# Fitting a nanobody to an aromatic surface of aqualysin-1

How does a protein grip a surface made of rings and loop backbone? Tryptophan, tyrosine and phenylalanine offer broad faces for nonpolar contact, while loops expose polar groups that must trade water for a new partner. This site on the bacterial protein aqualysin-1 has both, and our binder is a nanobody (VHH).

Target sequence: MDEEYNKKGYDFQPNGTYYYSSGGTQRAWLKGPAGTDFDLYLWRWNGSRWVTVASSTGPTSEESISYSGTAGYYVWRIYAYSGSGTYEFWLQRP

Starting nanobody: EVQLVESGGGLVQAGGSLRLSCVASGITFNLLSYAWYRQPPGNERDWVATILGDITNYADSVKGRFTVSRDNAKNTLYLQMNSLEPEDTATYYCWDAMREIWGQGTLVTVSS

Folding the sequences together gives this model.
């Protein structure tokens, strides 16, 4: 379980960088501070830019995604729609 | 705050070469996924090249002539432009693909 400071309204996981996957179910969980609204996105590289392939957005900061993806490069984006503070993040690669 | 500042533009003769730089500043920074775009006078921004880690990709019009690279120690992205043509005349922009932040641009003019 990782905790990260969300400084400019968004952060990227894992460790600020992307990863390669040969495909399969990409899973993540996010829990932000009480009273905040942090949203979770899964981005996949299309050759020239990052494209949202899954998202979990709502009025609270507890979000999760399970996405069956193809081979490629992926990164998780955490966006602080409102509020700030330390969030918890869990990642499960295929 | 990540900020991007391009430099190295100028006037160059056709057939010449020019290297553009894009310096990124911020608290903690790695050059992971970036792109170069260009905007010819009176036209829209066109994609030129992208870098994702060590993987590069280029628009067909610049393949074999342009090379993108990075120096993470200097927080700098480079675009080496060789065999320049008048059609390469444009304002060149650096773009941080993850943060979706543009630089201010640097003008390249290629004279015949």

Numbering runs sequentially along each chain and follows no antibody scheme. The target's strands supply Y10, F12, W43, W45, W50, Y73 and V75, and its loops supply G16, T17, Y18, G47, S48 and R49.

All structures and binding effects here are predictions from computer-generated interfaces, and none is measured. Each variant makes one swap in the baseline, the best design so far, and only an improvement is carried forward.

## G53S

What happens when the binder's glycine 53, in CDR2, gains a small polar side chain? G53S is predicted to bind about as well as the baseline. The glycine makes a backbone hydrogen bond to target Y18, and serine keeps it. A bond made by the main chain can survive a change of side chain, provided the newcomer fits.

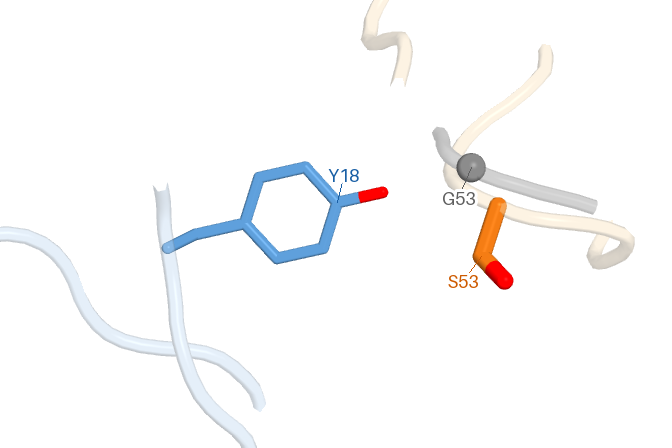
G53S beside target Y18, with the old side chain in gray, the new one in orange and target residues in blue. These views use one predicted model apiece and draw its polar contacts as dashes; the discussion ignores those that don't recur across predictions.

## R99I

And if a CDR3 arginine becomes a branched hydrocarbon? R99I leaves predicted binding essentially unchanged. Both side chains rest against target Y10. Arginine has a nonpolar stem beneath its charged tip, and isoleucine may offer a similar surface. The positive charge appears dispensable.

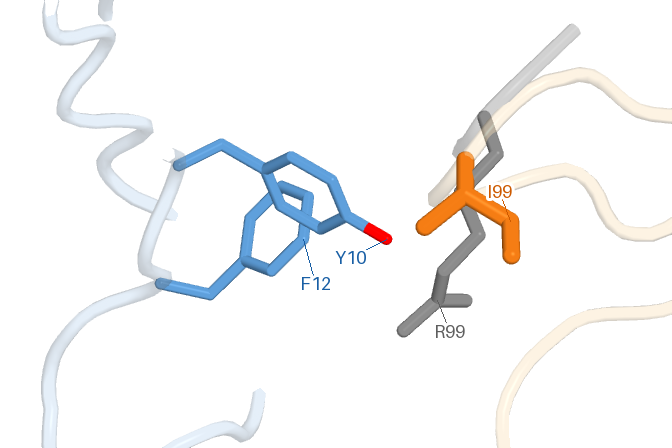
R99I with target Y10 and F12.

## L52R

How does the reverse kind of swap, hydrocarbon to arginine, fare in CDR2? L52R is a far poorer predicted binder. The binder's leucine nestles among target Y18, W45, W50 and Y73, whereas the arginine variant cannot be placed reliably. Arginine can stack on aromatic rings, but its length and charge probably suit this cluster much less well than leucine's compact shape.

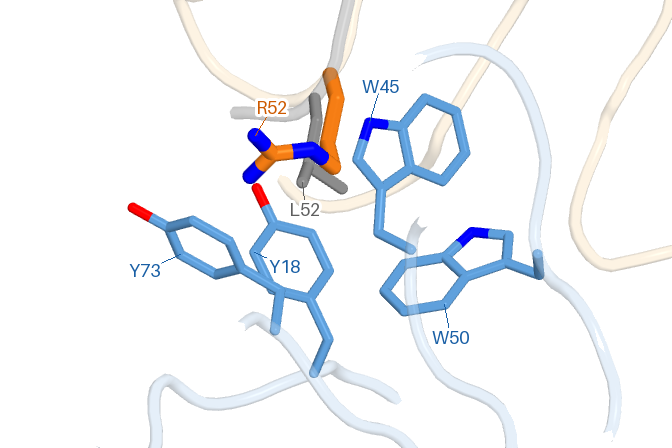
L52R among target Y18, W45, W50 and Y73.

## W95Y

Can one aromatic residue stand in for another in CDR3? W95Y performs on a par with the baseline in silico. The binder's tryptophan lies against target R49, while tyrosine makes no consistent contact with the target. Losing that contact at no evident cost suggests that it contributes little by itself.

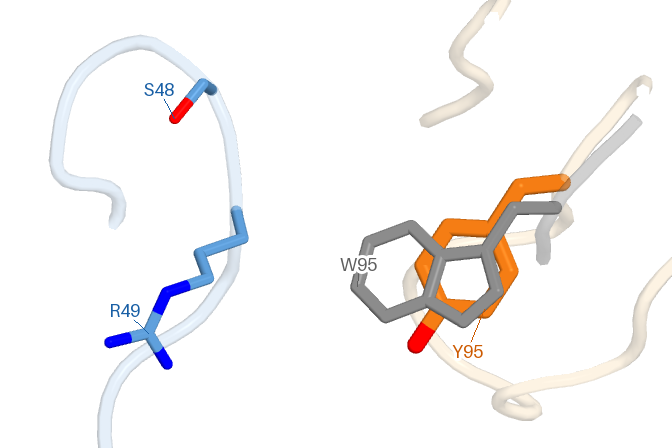
W95Y near target S48 and R49.

## T50M

What does a longer, less polar side chain do at binder position 50, in CDR2? T50M is predicted to weaken binding. Threonine sits against target W45 and S48, and with methionine the model settles on no dependable arrangement. The space between the ring and the loop may be too tight for the extra length.

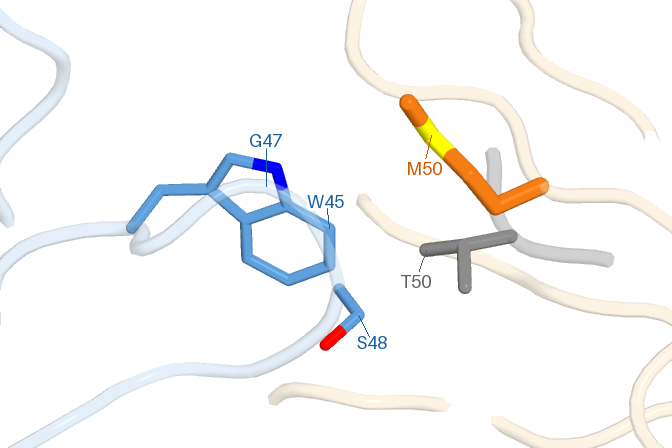
T50M with target W45, G47 and S48.

## S33A

What follows from removing a hydroxyl in CDR1? S33A is a better predicted binder and becomes the baseline. The binder's serine touches target W45 and W50 and forms a hydrogen bond to W50. Alanine keeps only the W45 contact.

How can losing a hydrogen bond help? A buried hydroxyl must shed its water, and its new bond may not repay that cost, so a plain methyl group could suit this aromatic setting better. The contacts alone do not establish the cause.

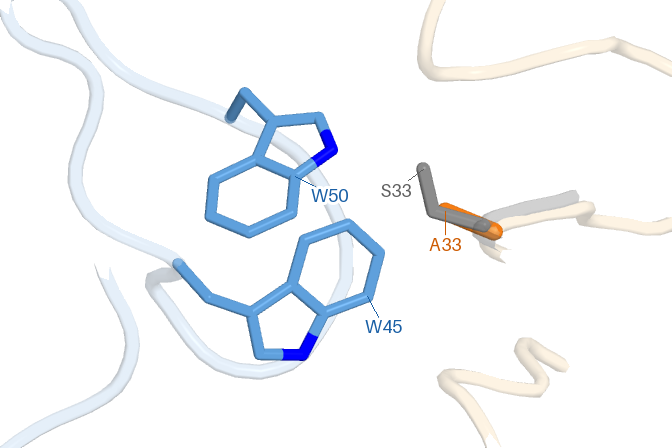
S33A beside target W45 and W50.

## M98W

Would a large ring serve in place of CDR3's methionine? M98W is predicted to bind much more weakly. In the current baseline, the binder's methionine reaches target F12, W50 and V75. With tryptophan, no credible binding geometry emerges. Methionine can bend to fill an irregular hollow, and a rigid indole probably cannot follow the same path.

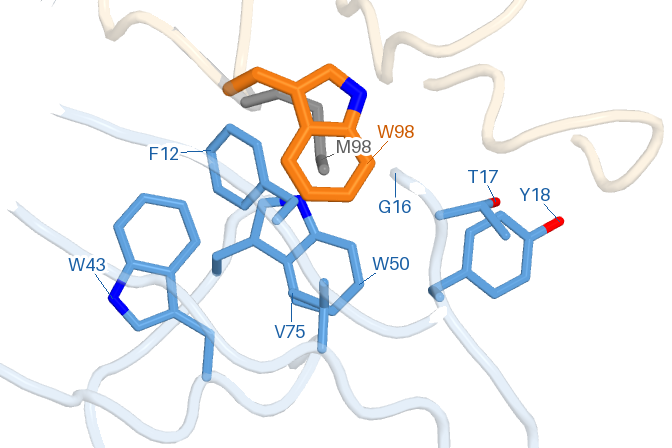
M98W with surrounding target residues, including F12, W43, W50 and V75.

## L52K

How does lysine, slimmer than arginine, do at binder position 52? L52K underperforms badly in silico. Leucine's seat among target Y18, W45, W50 and Y73 again gives way to an uncertain placement. Both long, positively charged residues seem mismatched to a hollow that a shorter nonpolar one fills.

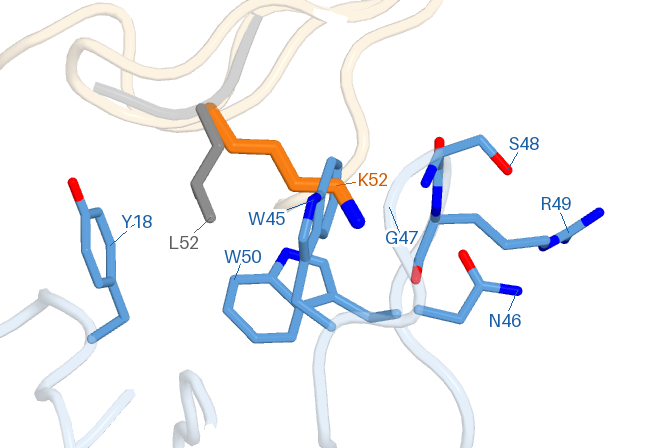
L52K laid onto the earlier design's pose, with target residues including Y18, W45 and W50.

## L52I

What about leucine's own isomer? L52I is also predicted to bind far worse. Isoleucine has the same atoms and no charge, yet the model can no longer seat the binder convincingly against the target's aromatic cluster. It branches one carbon closer to the backbone, which changes both its outline and its preferred conformations. Taken together, the swaps at 52 suggest that shape matters here and hydrophobicity alone is insufficient.

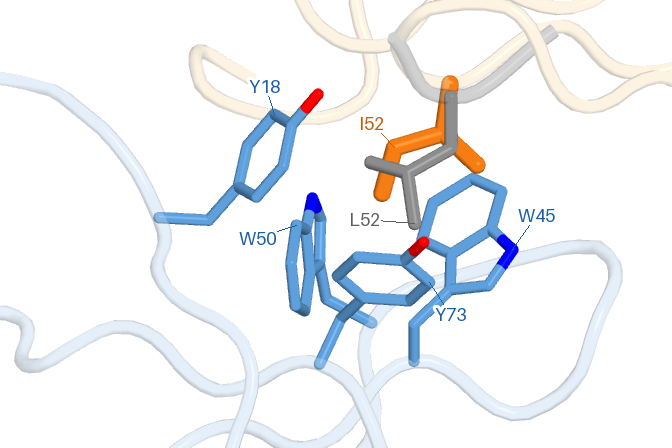
L52I among target Y18, W45, W50 and Y73.

## I55L

How does the opposite exchange play out further along CDR2? I55L is a poorer predicted binder. Either isomer leans on target Y73, so the contacts do not explain the loss. Isoleucine's branching may meet the ring more closely or steady the binder's loop.

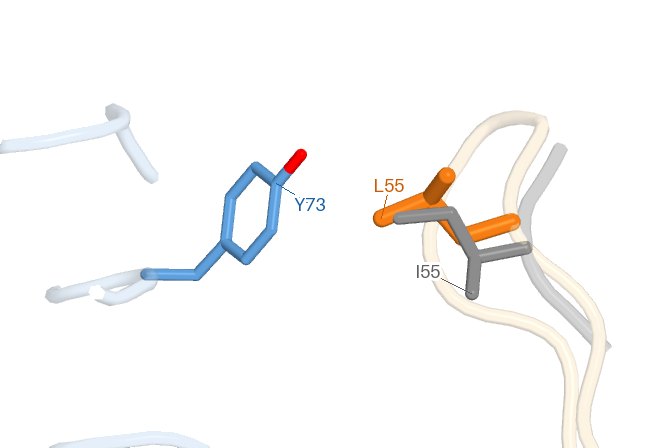
I55L beside target Y73.

## W95R

Suppose binder position 95 takes a positive charge: what then? W95R is predicted to bind worse. The tryptophan's contact with target R49 disappears, and arginine finds no lasting partner on the target. Repulsion between the arginines is possible, as is a cost from losing the ring. The missing contact cannot be the whole reason, since tyrosine lost it too.

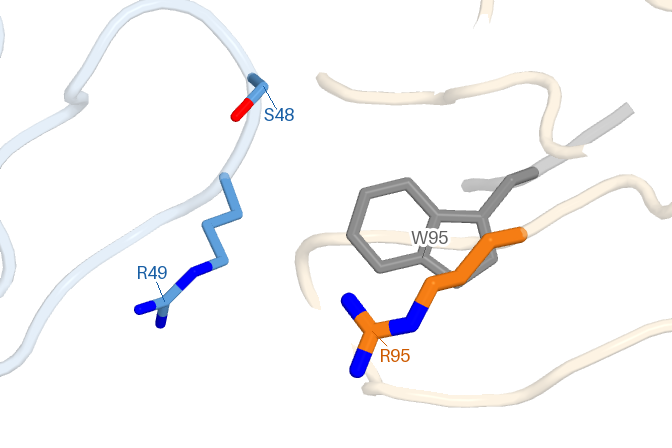
W95R near target S48 and R49.

## G53L

What does a bulky nonpolar residue do at binder position 53? G53L is predicted to weaken binding sharply. In this baseline the glycine only grazes target Y18, and the leucine variant has no well-defined docking position. Serine was tolerated, although before S33A, so leucine's bulk is the likely trouble. It may crowd Y18 or distort the loop next to binder L52.

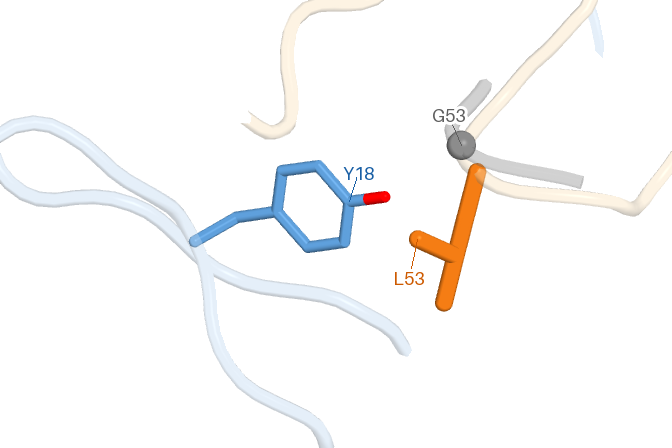
G53L beside target Y18.

## M98Y

How does a ring smaller than tryptophan's fare at binder position 98? M98Y is predicted to bind much worse. Methionine's fit against target F12, W50 and V75 is replaced by a complex that cannot be modelled with confidence. Both aromatic swaps point toward a space shaped for a slender, flexible chain.

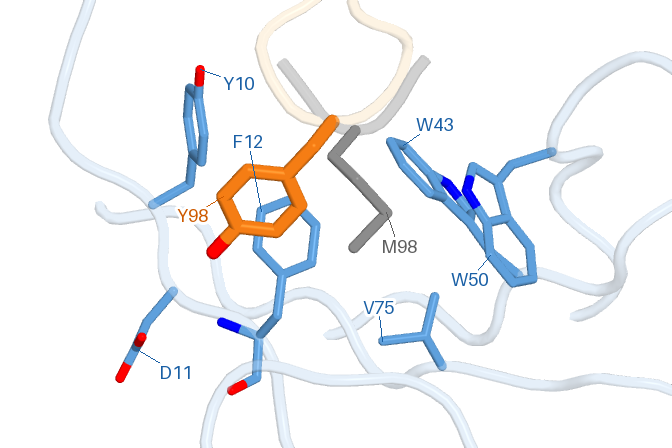
M98Y laid onto the earlier design's pose, with target residues including F12, W43, W50 and V75.

## W95Q

And a polar but uncharged residue at binder position 95? W95Q underperforms the baseline in silico. Glutamine gives up the contact with target R49 and holds no other. Charge repulsion cannot explain this loss. Tyrosine is tolerated where arginine and glutamine are not, which suggests that an aromatic ring is useful, perhaps in supporting the binder's own structure.

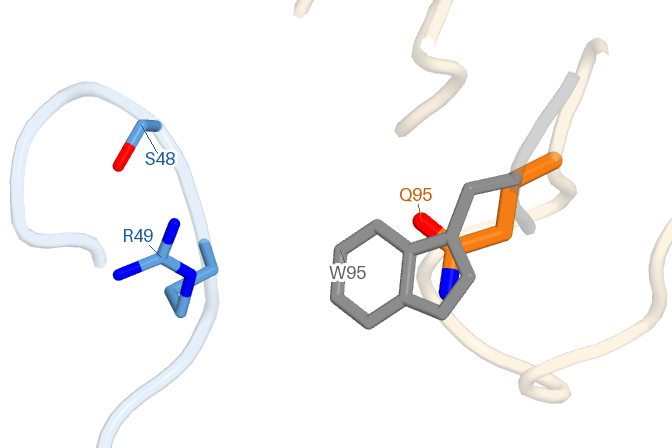
W95Q near target S48 and R49.

## L32Q

What comes of putting glutamine in place of a CDR1 leucine? With L32Q, predicted binding stays about level. The leucine rests on target T17, while glutamine just brushes target G16. Meanwhile the binder's neighbouring L31 gains a backbone hydrogen bond to T17. That bond may offset the lost packing, as though this edge of the interface can settle in more than one way.

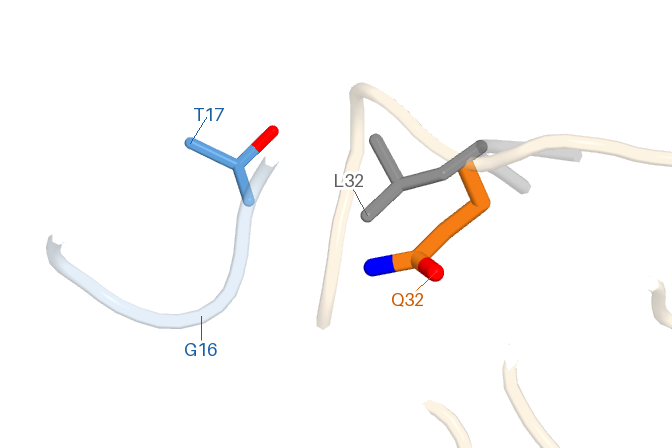
L32Q with target G16 and T17.

## N57D

How much does it matter if a CDR2 amide becomes an acid of nearly the same shape? N57D is a much poorer predicted binder. The binder's asparagine forms a hydrogen bond to the backbone of target G47, and the aspartate variant yields no trustworthy complex. Asparagine can donate a hydrogen bond, but charged aspartate can only accept one. If the partner is the backbone carbonyl, the swap would leave unfavourably paired oxygens facing each other.

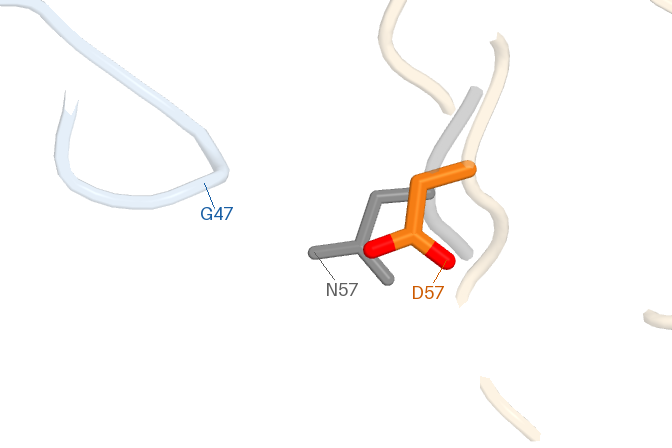
N57D beside target G47.

## R99E

What if the charge at binder position 99 is reversed? R99E is predicted to bind far more weakly. Arginine lies along target Y10, but with glutamate the binder's placement becomes unreliable. Because isoleucine was tolerated, losing the positive charge is unlikely to be the cause. More plausibly, a carboxylate is unwelcome beside the electron-rich ring and the target's nearby acidic residues.

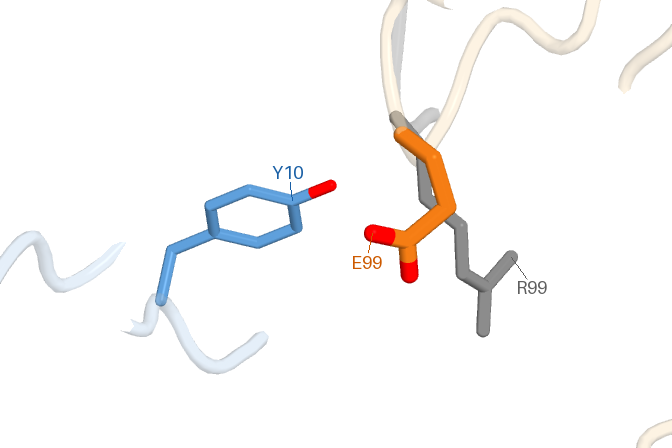
R99E laid onto the earlier design's pose, beside target Y10.

## T50S

What happens when binder position 50 loses a methyl group? T50S outperforms the baseline by a wide margin in silico and is carried forward. Serine keeps threonine's contacts with target W45 and S48 and adds a hydrogen bond to the S48 backbone. Elsewhere, binder N57 now also rests against target G47, while binder M98 loses touch with target V75.

Removing the methyl probably lets the hydroxyl turn toward the backbone and CDR2 settle closer to the target's loop. A cramped space would also account for the loss with methionine.

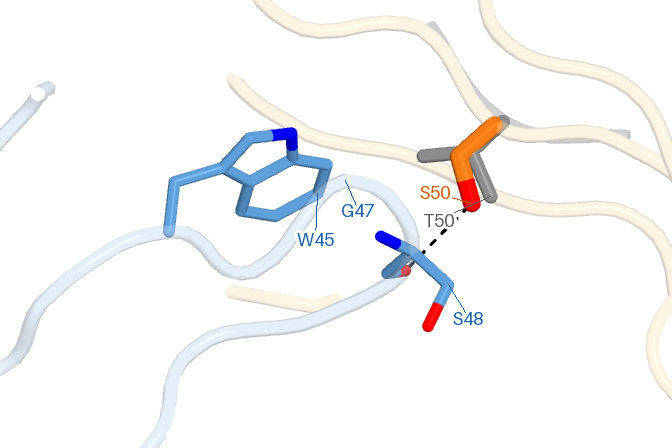
T50S with target W45, G47 and S48.

## The resulting design

The best design overall is S33A/T50S. It is predicted to bind far better than the starting nanobody, although its modelled interface is only moderately certain.

Final sequence: EVQLVESGGGLVQAGGSLRLSCVASGITFNLLAYAWYRQPPGNERDWVASILGDITNYADSVKGRFTVSRDNAKNTLYLQMNSLEPEDTATYYCWDAMREIWGQGTLVTVSS

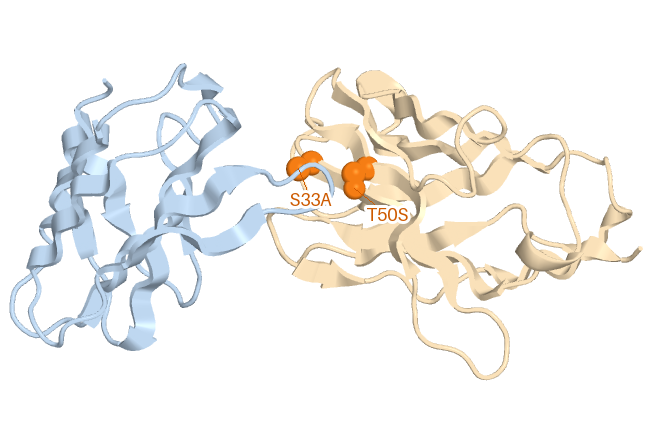
The whole final complex, with the target in pale blue, the binder in pale orange and the side chains changed by S33A/T50S as orange spheres.

## What this target wants from a binder

The predictions favor a close fit to the target's aromatic surface. Binder L52 carries the contact with target Y18, W45, W50 and Y73, and even isoleucine is a poor substitute. Flexible M98 suits target F12 and W50, and isoleucine is preferred to leucine at 55, against target Y73.

Beside target W45, they favor small side chains: alanine at binder position 33 and serine at 50. Along the adjoining target loop they favor neutral groups that bond to the backbone, with binder S50 reaching target S48 and binder N57 reaching target G47.

Other binder positions allow some choice: leucine or glutamine at 32, glycine or serine at 53, tryptophan or tyrosine at 95, and arginine or isoleucine at 99. The predictions argue against bulk at 50 and 53, rings at 98, long positive side chains at 52, arginine or glutamine at 95, and negative charge at 57 or 99.